# Tuning a minibinder against tRNA 2-thiouridine synthesizing protein B

The target is tRNA 2-thiouridine synthesizing protein B from Lonepinella.

Target sequence: MLYTFSNAQYSATELQRYFAQLTEQDAVVLWGDGVLLMVKQVALLQHVKKGYVMQEDLIARHLQQHPNLTLLKDHIQPINMTQFVTLTEQYSPQFAL

Starting binder: SSYAARIYEALTRGGKEGYPNAIDLYFRQAEELLRQGRRERAREVLEALLAAAEEVGDEERAERARRMLRL

Structure prediction before any mutation:
């Protein structure tokens, strides 16, 4: 399953539930305002094995050089929309959050 | 399809207040699919966007989705 996070704010209960459900067959995408989870949720994201963040949405928010991208380099990879569409097929279905 | 159903569910989950920012994100996916020539997949996304826009009474986005469905 592809877990796609588009909001800046989620409850702690929601996030704990979604991240606890992740398997090797799942991936995470942060896009839109959801890229702010890269800033707010470092501890959760450090446990993600297949994580992605939309580069265009980082740039739009002036986050493309944020130090957490370096801290999370083994967990979160910047992507473009072409790569995102490919991920929606590789990790079908998309669970939009 | 389950892809389209998940998009519709995400767009309508928060009611009218959660809707406006999320729908523009999914138009970006539909545009990329059309750019790739993936018309059948793009139609699934655009039909979900149209249904969500109609549900909340967003005539502008509903018209945008209808225009793109003709591409």
């Amino acid at each position: 399953m592809l877990y796609t996070f588009s909001n800046a704010q989620y409850s702690a209960t929601e996030l704990q539930r979604y991240f606890a459900q992740l398997t090797e067959q799942d991936a995470v995408v942060l896009w839109g305002d959801g890229v702010l989870l890269m800033v707010k949720q470092v501890a959760l994201l450090q446990h993600v094995k297949k994580g992605y963040v939309m580069q265009e949405d980082l740039i739009a928010r002036h986050l493309q050089q944020h130090p957490n991208l370096t801290l999370l380099k083994d967990h979160i990879q910047p992507i473009n929309m072409t790569q995102f569409v490919t991920l929606t097929e590789q990790y079908s279905p998309q669970f939009a959050l | 399809s389950s892809y389209a159903a998940r998009i519709y569910e995400a767009l309508t989950r928060g009611g009218k207040e959660g809707y406006p920012n999320a729908i523009d994100l999914y138009f970006r996916q539909a545009e990329e699919l059309l750019r790739q020539g993936r018309r059948e997949r793009a139609r699934e996304v655009l039909e979900a966007l149209l249904a969500a826009a109609e549900e909340v009474g967003d005539e502008e986005r509903a018209e945008r989705a209808r225009r793109m469905l003709r591409l």

Every structure and outcome here is a model's prediction, untested by experiment.

## Round 1: Q29->Y

Would Q29->Y be predicted to bind better or worse than the starting design? Worse. On the binder's second helix, Q29 rests against target W31. The bulkier tyrosine meets target M81 and V85 instead, and the binder docks differently.

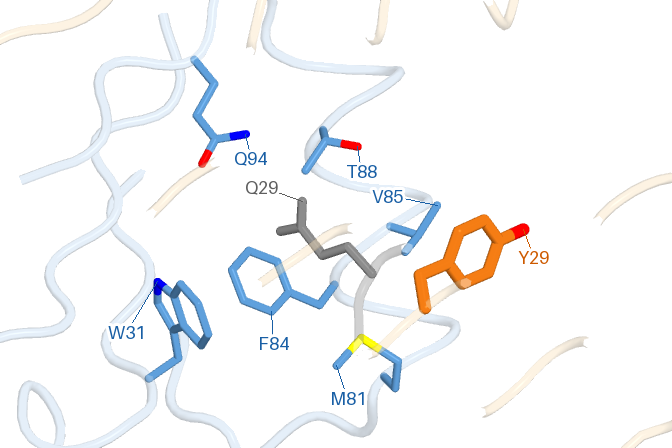
Q29->Y near target W31, M81 and V85, with the old side chain gray, the new one orange and target residues blue. Here and below, any dashes link polar atoms that lie close in one sampled model; the text goes by what most predictions agree on, which may be fewer bonds.

## Round 2: R41->M

Does predicted binding rise after R41->M? No, it falls. From the third helix, R41 only grazes target T88 and E89, and methionine grazes just E89. Losing a positive charge near that glutamate may matter, though contacts also change elsewhere.

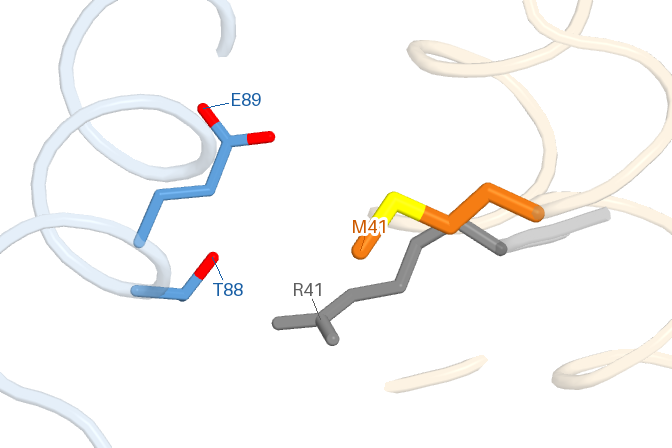
R41->M beside target T88 and E89.

## Round 3: E32->D

Might E32->D be expected to bind more poorly? Yes, far more poorly. In the second helix, E32 lies against target M81, T82 and V85 and hydrogen-bonds to T82. With aspartate, no reliable docking emerges. The charge is unchanged, so the shorter reach is a likely cause.

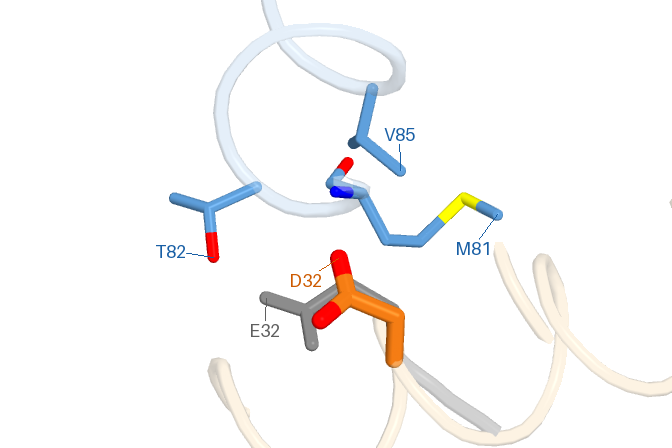
E32->D laid onto the earlier pose, with target M81, T82 and V85.

## Round 4: A10->S

Would A10->S bind better or worse in the model? Better, and it becomes the running best. On the first helix, A10 touches target A96. Serine keeps that contact, reaches target L97 and hydrogen-bonds to its backbone. A small hydroxyl seems to suit this strand's available backbone.

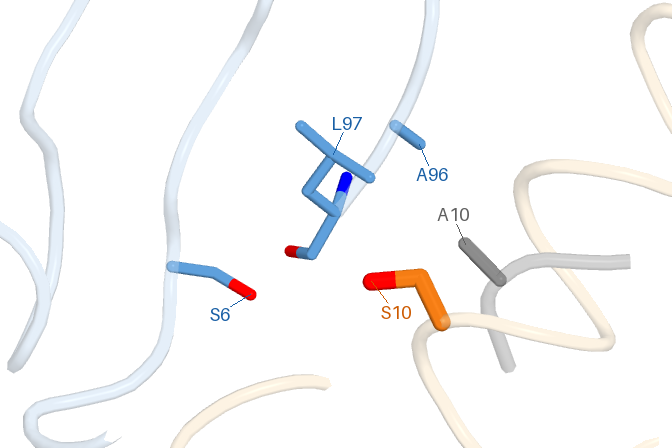
A10->S beside target S6, A96 and L97.

## Round 5: R38->M

Does computed binding rise after R38->M? No, it falls sharply. The binder's loop residue R38 forms a salt bridge with target E89. Uncharged methionine holds no lasting contact and the binder docks differently, suggesting that the bridge helps position it.

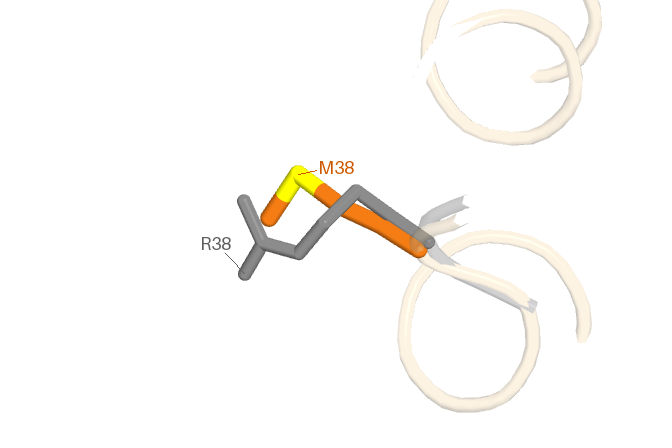
R38->M, with the old binder laid onto the new pose and no target residue near enough to draw.

## Round 6: I7->V and Q29->Y

Might I7->V with Q29->Y be expected to weaken binding? Yes, greatly. First-helix I7 brushes target A96, a contact valine loses. In the running best, Q29 touches target W31 and F84 and hydrogen-bonds to Q94. Tyrosine again moves to M81 and V85 in a different pose, although the two swaps' effects cannot be separated.

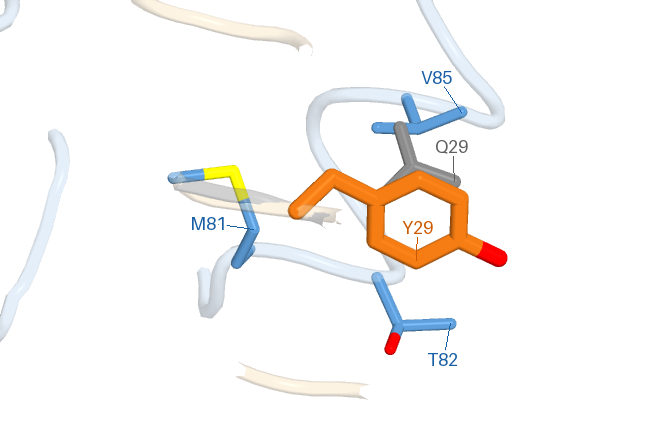
Q29->Y near target M81, T82 and V85, with the old binder laid onto the new pose.

## Round 7: R13->N and R38->N

Would R13->N with R38->N be predicted to bind better or worse? Far worse. Both arginines sit in binder loops: R13 touches target Y10 and pairs with E14, while R38 pairs with E89. The short, neutral asparagines keep neither salt bridge, and the pose shifts.

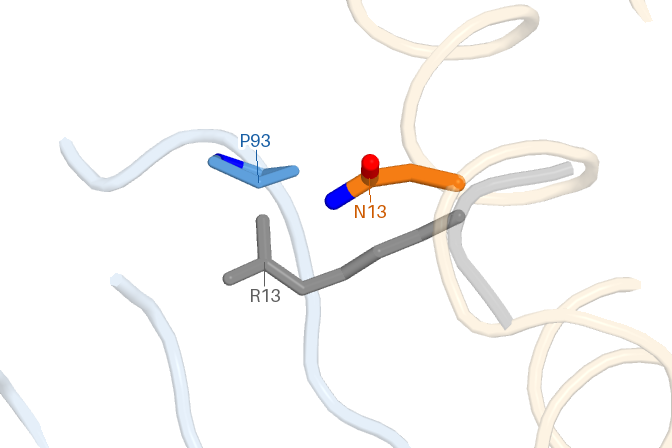
R13->N near target P93, with the old binder laid onto the new pose.

## Round 8: R13->A and R38->D

Does predicted binding rise after R13->A with R38->D? No, it falls. The same bridges vanish and the pose again shifts. Aspartate should repel target E89, yet the drop is smaller than with the asparagines. New hydrogen bonds from binder Y3 to target T88 and binder R6 to the E89 backbone may partly compensate.

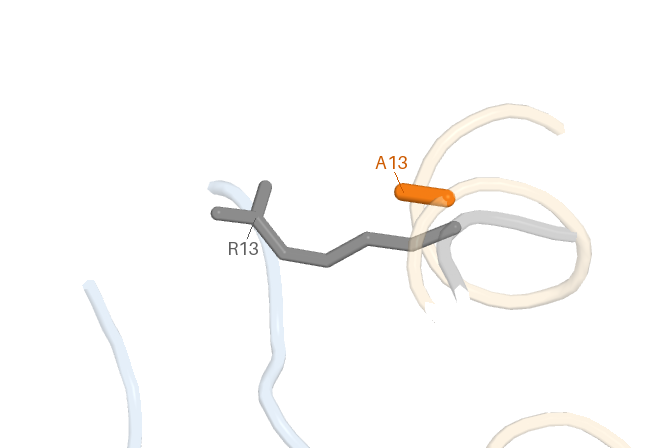
R13->A, with the old binder laid onto the new pose and no target residue near enough to draw.

## Round 9: L25->F and L33->P

Might L25->F with L33->P be expected to bind more poorly? Yes, much more poorly, with no dependable pose. On the second helix, L25 nestles against target S6, W31 and G32, and L33 against V85. Phenylalanine could crowd the first spot and proline could disrupt the helix, but neither is tested alone.

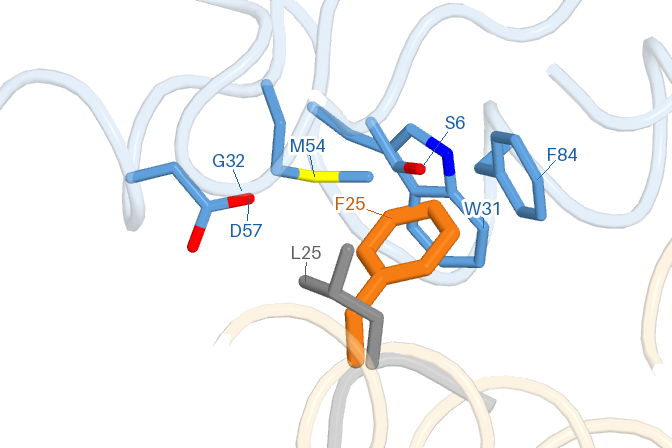
L25->F laid onto the earlier pose, near target S6, W31 and G32.

## Round 10: L33->F

Would L33->F bind better or worse than the running best in the model? Worse. Leucine and phenylalanine both touch target V85, so the larger ring gains no new partner. The contacts don't explain the decline.

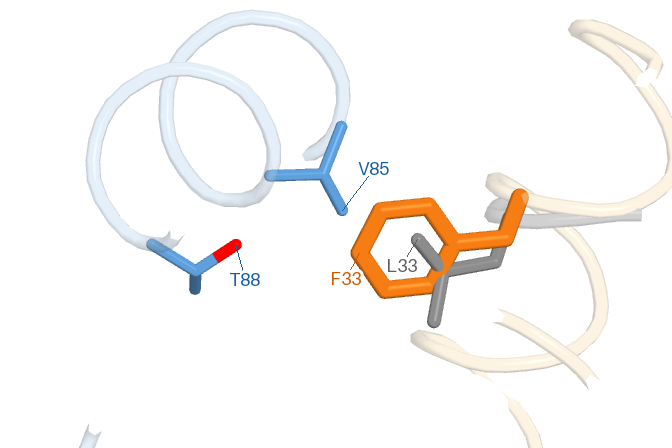
L33->F beside target V85 and T88.

## Round 11: Q29->Y and Q36->M

Does predicted binding rise after Q29->Y with Q36->M? Yes, by a large margin, and this pair joins S10 in the running best. Y29 now lies across target W31, F84, V85 and T88, trading glutamine's hydrogen bond to Q94 for one to T88. Further along the helix, M36 covers target T82 as well as the V85 that glutamine touched.

Elsewhere, binder Y3 and R35 gain hydrogen bonds to target T4 and T82 respectively, while binder S10 loses its bond to L97. Since tyrosine fared poorly in earlier rounds, methionine may help seat the ring on this largely hydrophobic patch, though Q36->M is not tested alone.

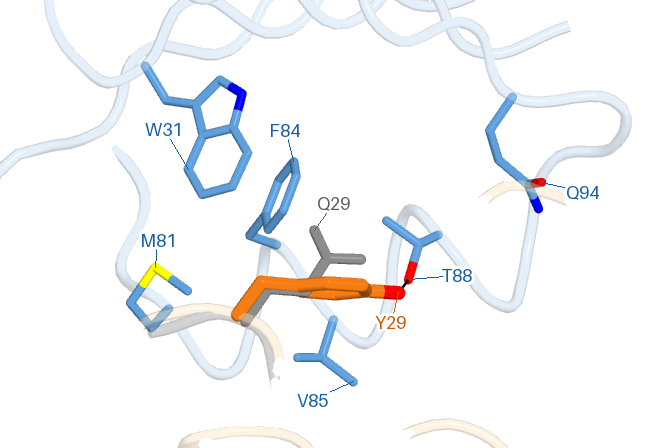
Q29->Y among target W31, F84, V85 and T88.

## Round 12: Y3->F

Might Y3->F be expected to weaken binding? No, predicted binding is similar, and Y3 stays. This first-helix tyrosine hydrogen-bonds to target T4 and touches F84, T88, Q94 and A96. Phenylalanine keeps only Q94 and A96, so the hydroxyl appears dispensable.

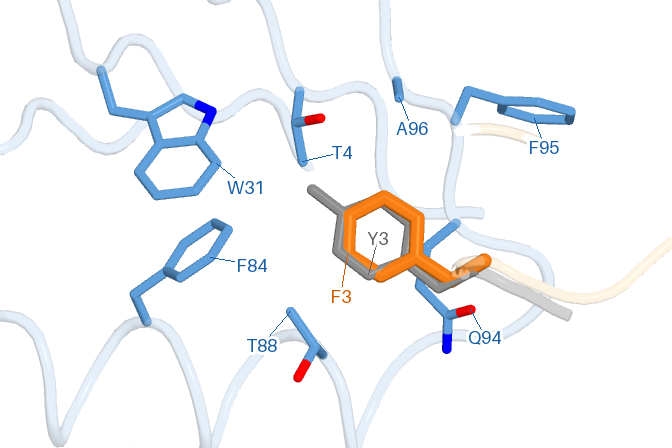
Y3->F near target T4, Q94 and A96.

## Round 13: Y29->Q and R41->S

Would Y29->Q with R41->S be predicted to bind better or worse? Far worse. Of tyrosine's four target partners, glutamine keeps only V85, and serine loses R41's faint touch on target T88. The missing ring is a plausible cause, but replacing R41 was also costly in round 2.

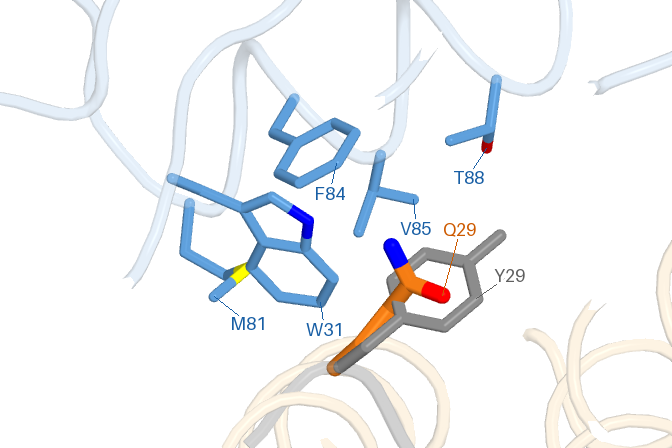
Y29->Q near target W31, F84, V85 and T88.

## Round 14: R35->Y

Does computed binding rise after R35->Y? No, it drops steeply. R35 reaches from the second helix to hydrogen-bond with target T82. The stiffer tyrosine finds no stable partner and the binder docks differently, so a long, flexible donor seems to suit this spot.

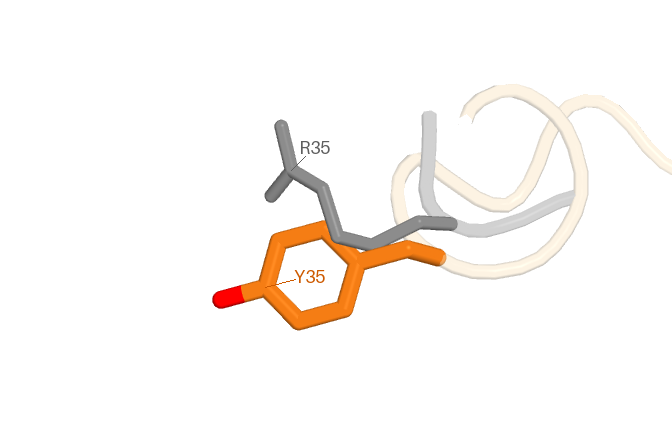
R35->Y, with the old binder laid onto the new pose and no target residue near enough to draw.

## Round 15: Y29->F

Might Y29->F be expected to bind more poorly? No, it should be about the same, and Y29 stays. Phenylalanine loses the hydrogen bond to target T88 but still covers W31, F84, V85 and T88. The ring seems to matter more than the hydroxyl, although new bonds from binder R41 to T88 and E89 may offset the loss.

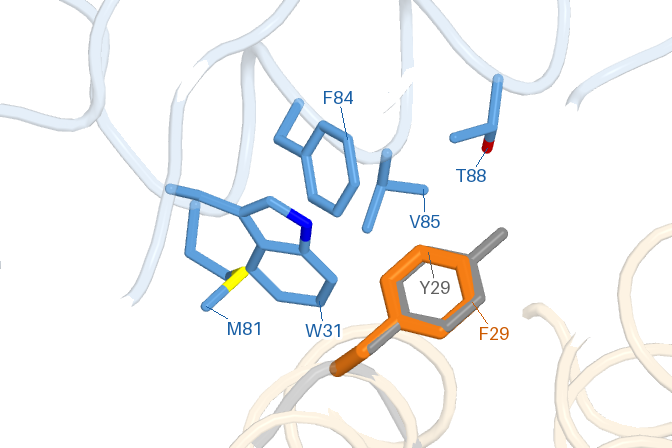
Y29->F against target W31, F84, V85 and T88.

## Round 16: Y29->A and M36->Q

Would Y29->A with M36->Q bind better or worse in the model? Worse. Alanine reaches only target F84, while glutamine replaces methionine's packing on target T82 and V85 with a hydrogen bond to T82. The pose shifts, probably because the two swaps leave less nonpolar surface covered.

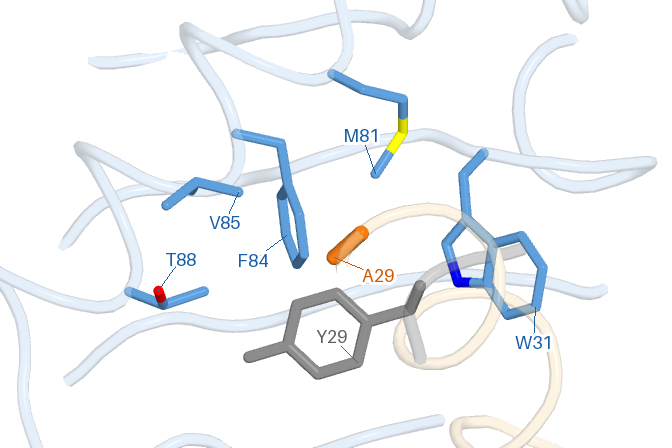
Y29->A near target W31, F84, V85 and T88.

## Round 17: M36->I

Does predicted binding rise after M36->I? No, it stays roughly flat, and M36 remains. Isoleucine lets go of target T82 but still touches V85, suggesting that a hydrophobic contact with the valine is enough.

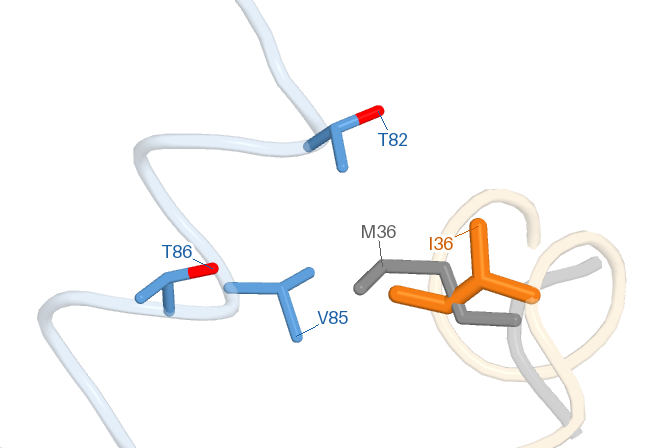
M36->I beside target T82, V85 and T86.

## Round 18: Y29->W

Might Y29->W be expected to weaken binding? Yes, weaker binding is predicted. Tryptophan keeps target W31, F84 and T88 and adds Q94, but loses V85 and the hydrogen bond to T88. Binder Y3 and L25 also lose contacts, hinting that the double ring is too large.

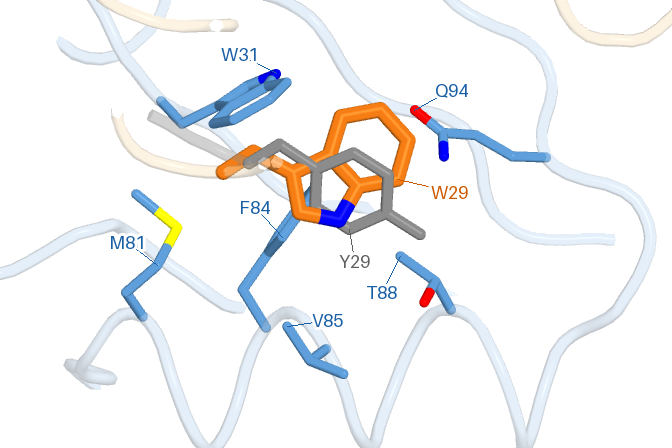
Y29->W among target W31, F84, T88 and Q94.

## What this target wants

The best design is the one from round 11, carrying A10->S, Q29->Y and Q36->M. It is predicted to bind far better than the starting design, with a confidently modelled interface.

Final binder: SSYAARIYESLTRGGKEGYPNAIDLYFRYAEELLRMGRRERAREVLEALLAAAEEVGDEERAERARRMLRL

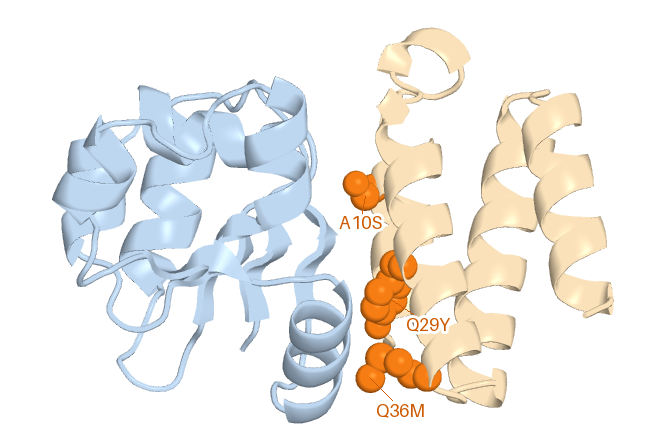
The final complex, with the target pale blue, the binder pale orange and the changed side chains as orange spheres.

The predictions favor a binder whose second helix covers the target's W31, F84 and V85 patch. Binder position 29 suits tyrosine or phenylalanine, provided position 36 is hydrophobic: methionine accompanies both, and isoleucine works with tyrosine. Leucine remains the preferred choice at 33 and is worth keeping at 25. On the first helix, either tyrosine or phenylalanine serves at 3, and serine at 10 helped when introduced, although its backbone hydrogen bond does not persist.

Around this core, the predictions favor long, charged binder side chains: E32 and R35 reaching target T82, R38 pairing with target E89, and R41 nearby. Binder R28 bridges to target E56 and D57, but is never varied.

The models argue against shortening E32, replacing the arginines at 35, 38 or 41, enlarging position 33 to phenylalanine or 29 to tryptophan, and combining phenylalanine at 25 with proline at 33. They also disfavor tyrosine at 29 while glutamine remains at 36, so those two positions are best chosen together.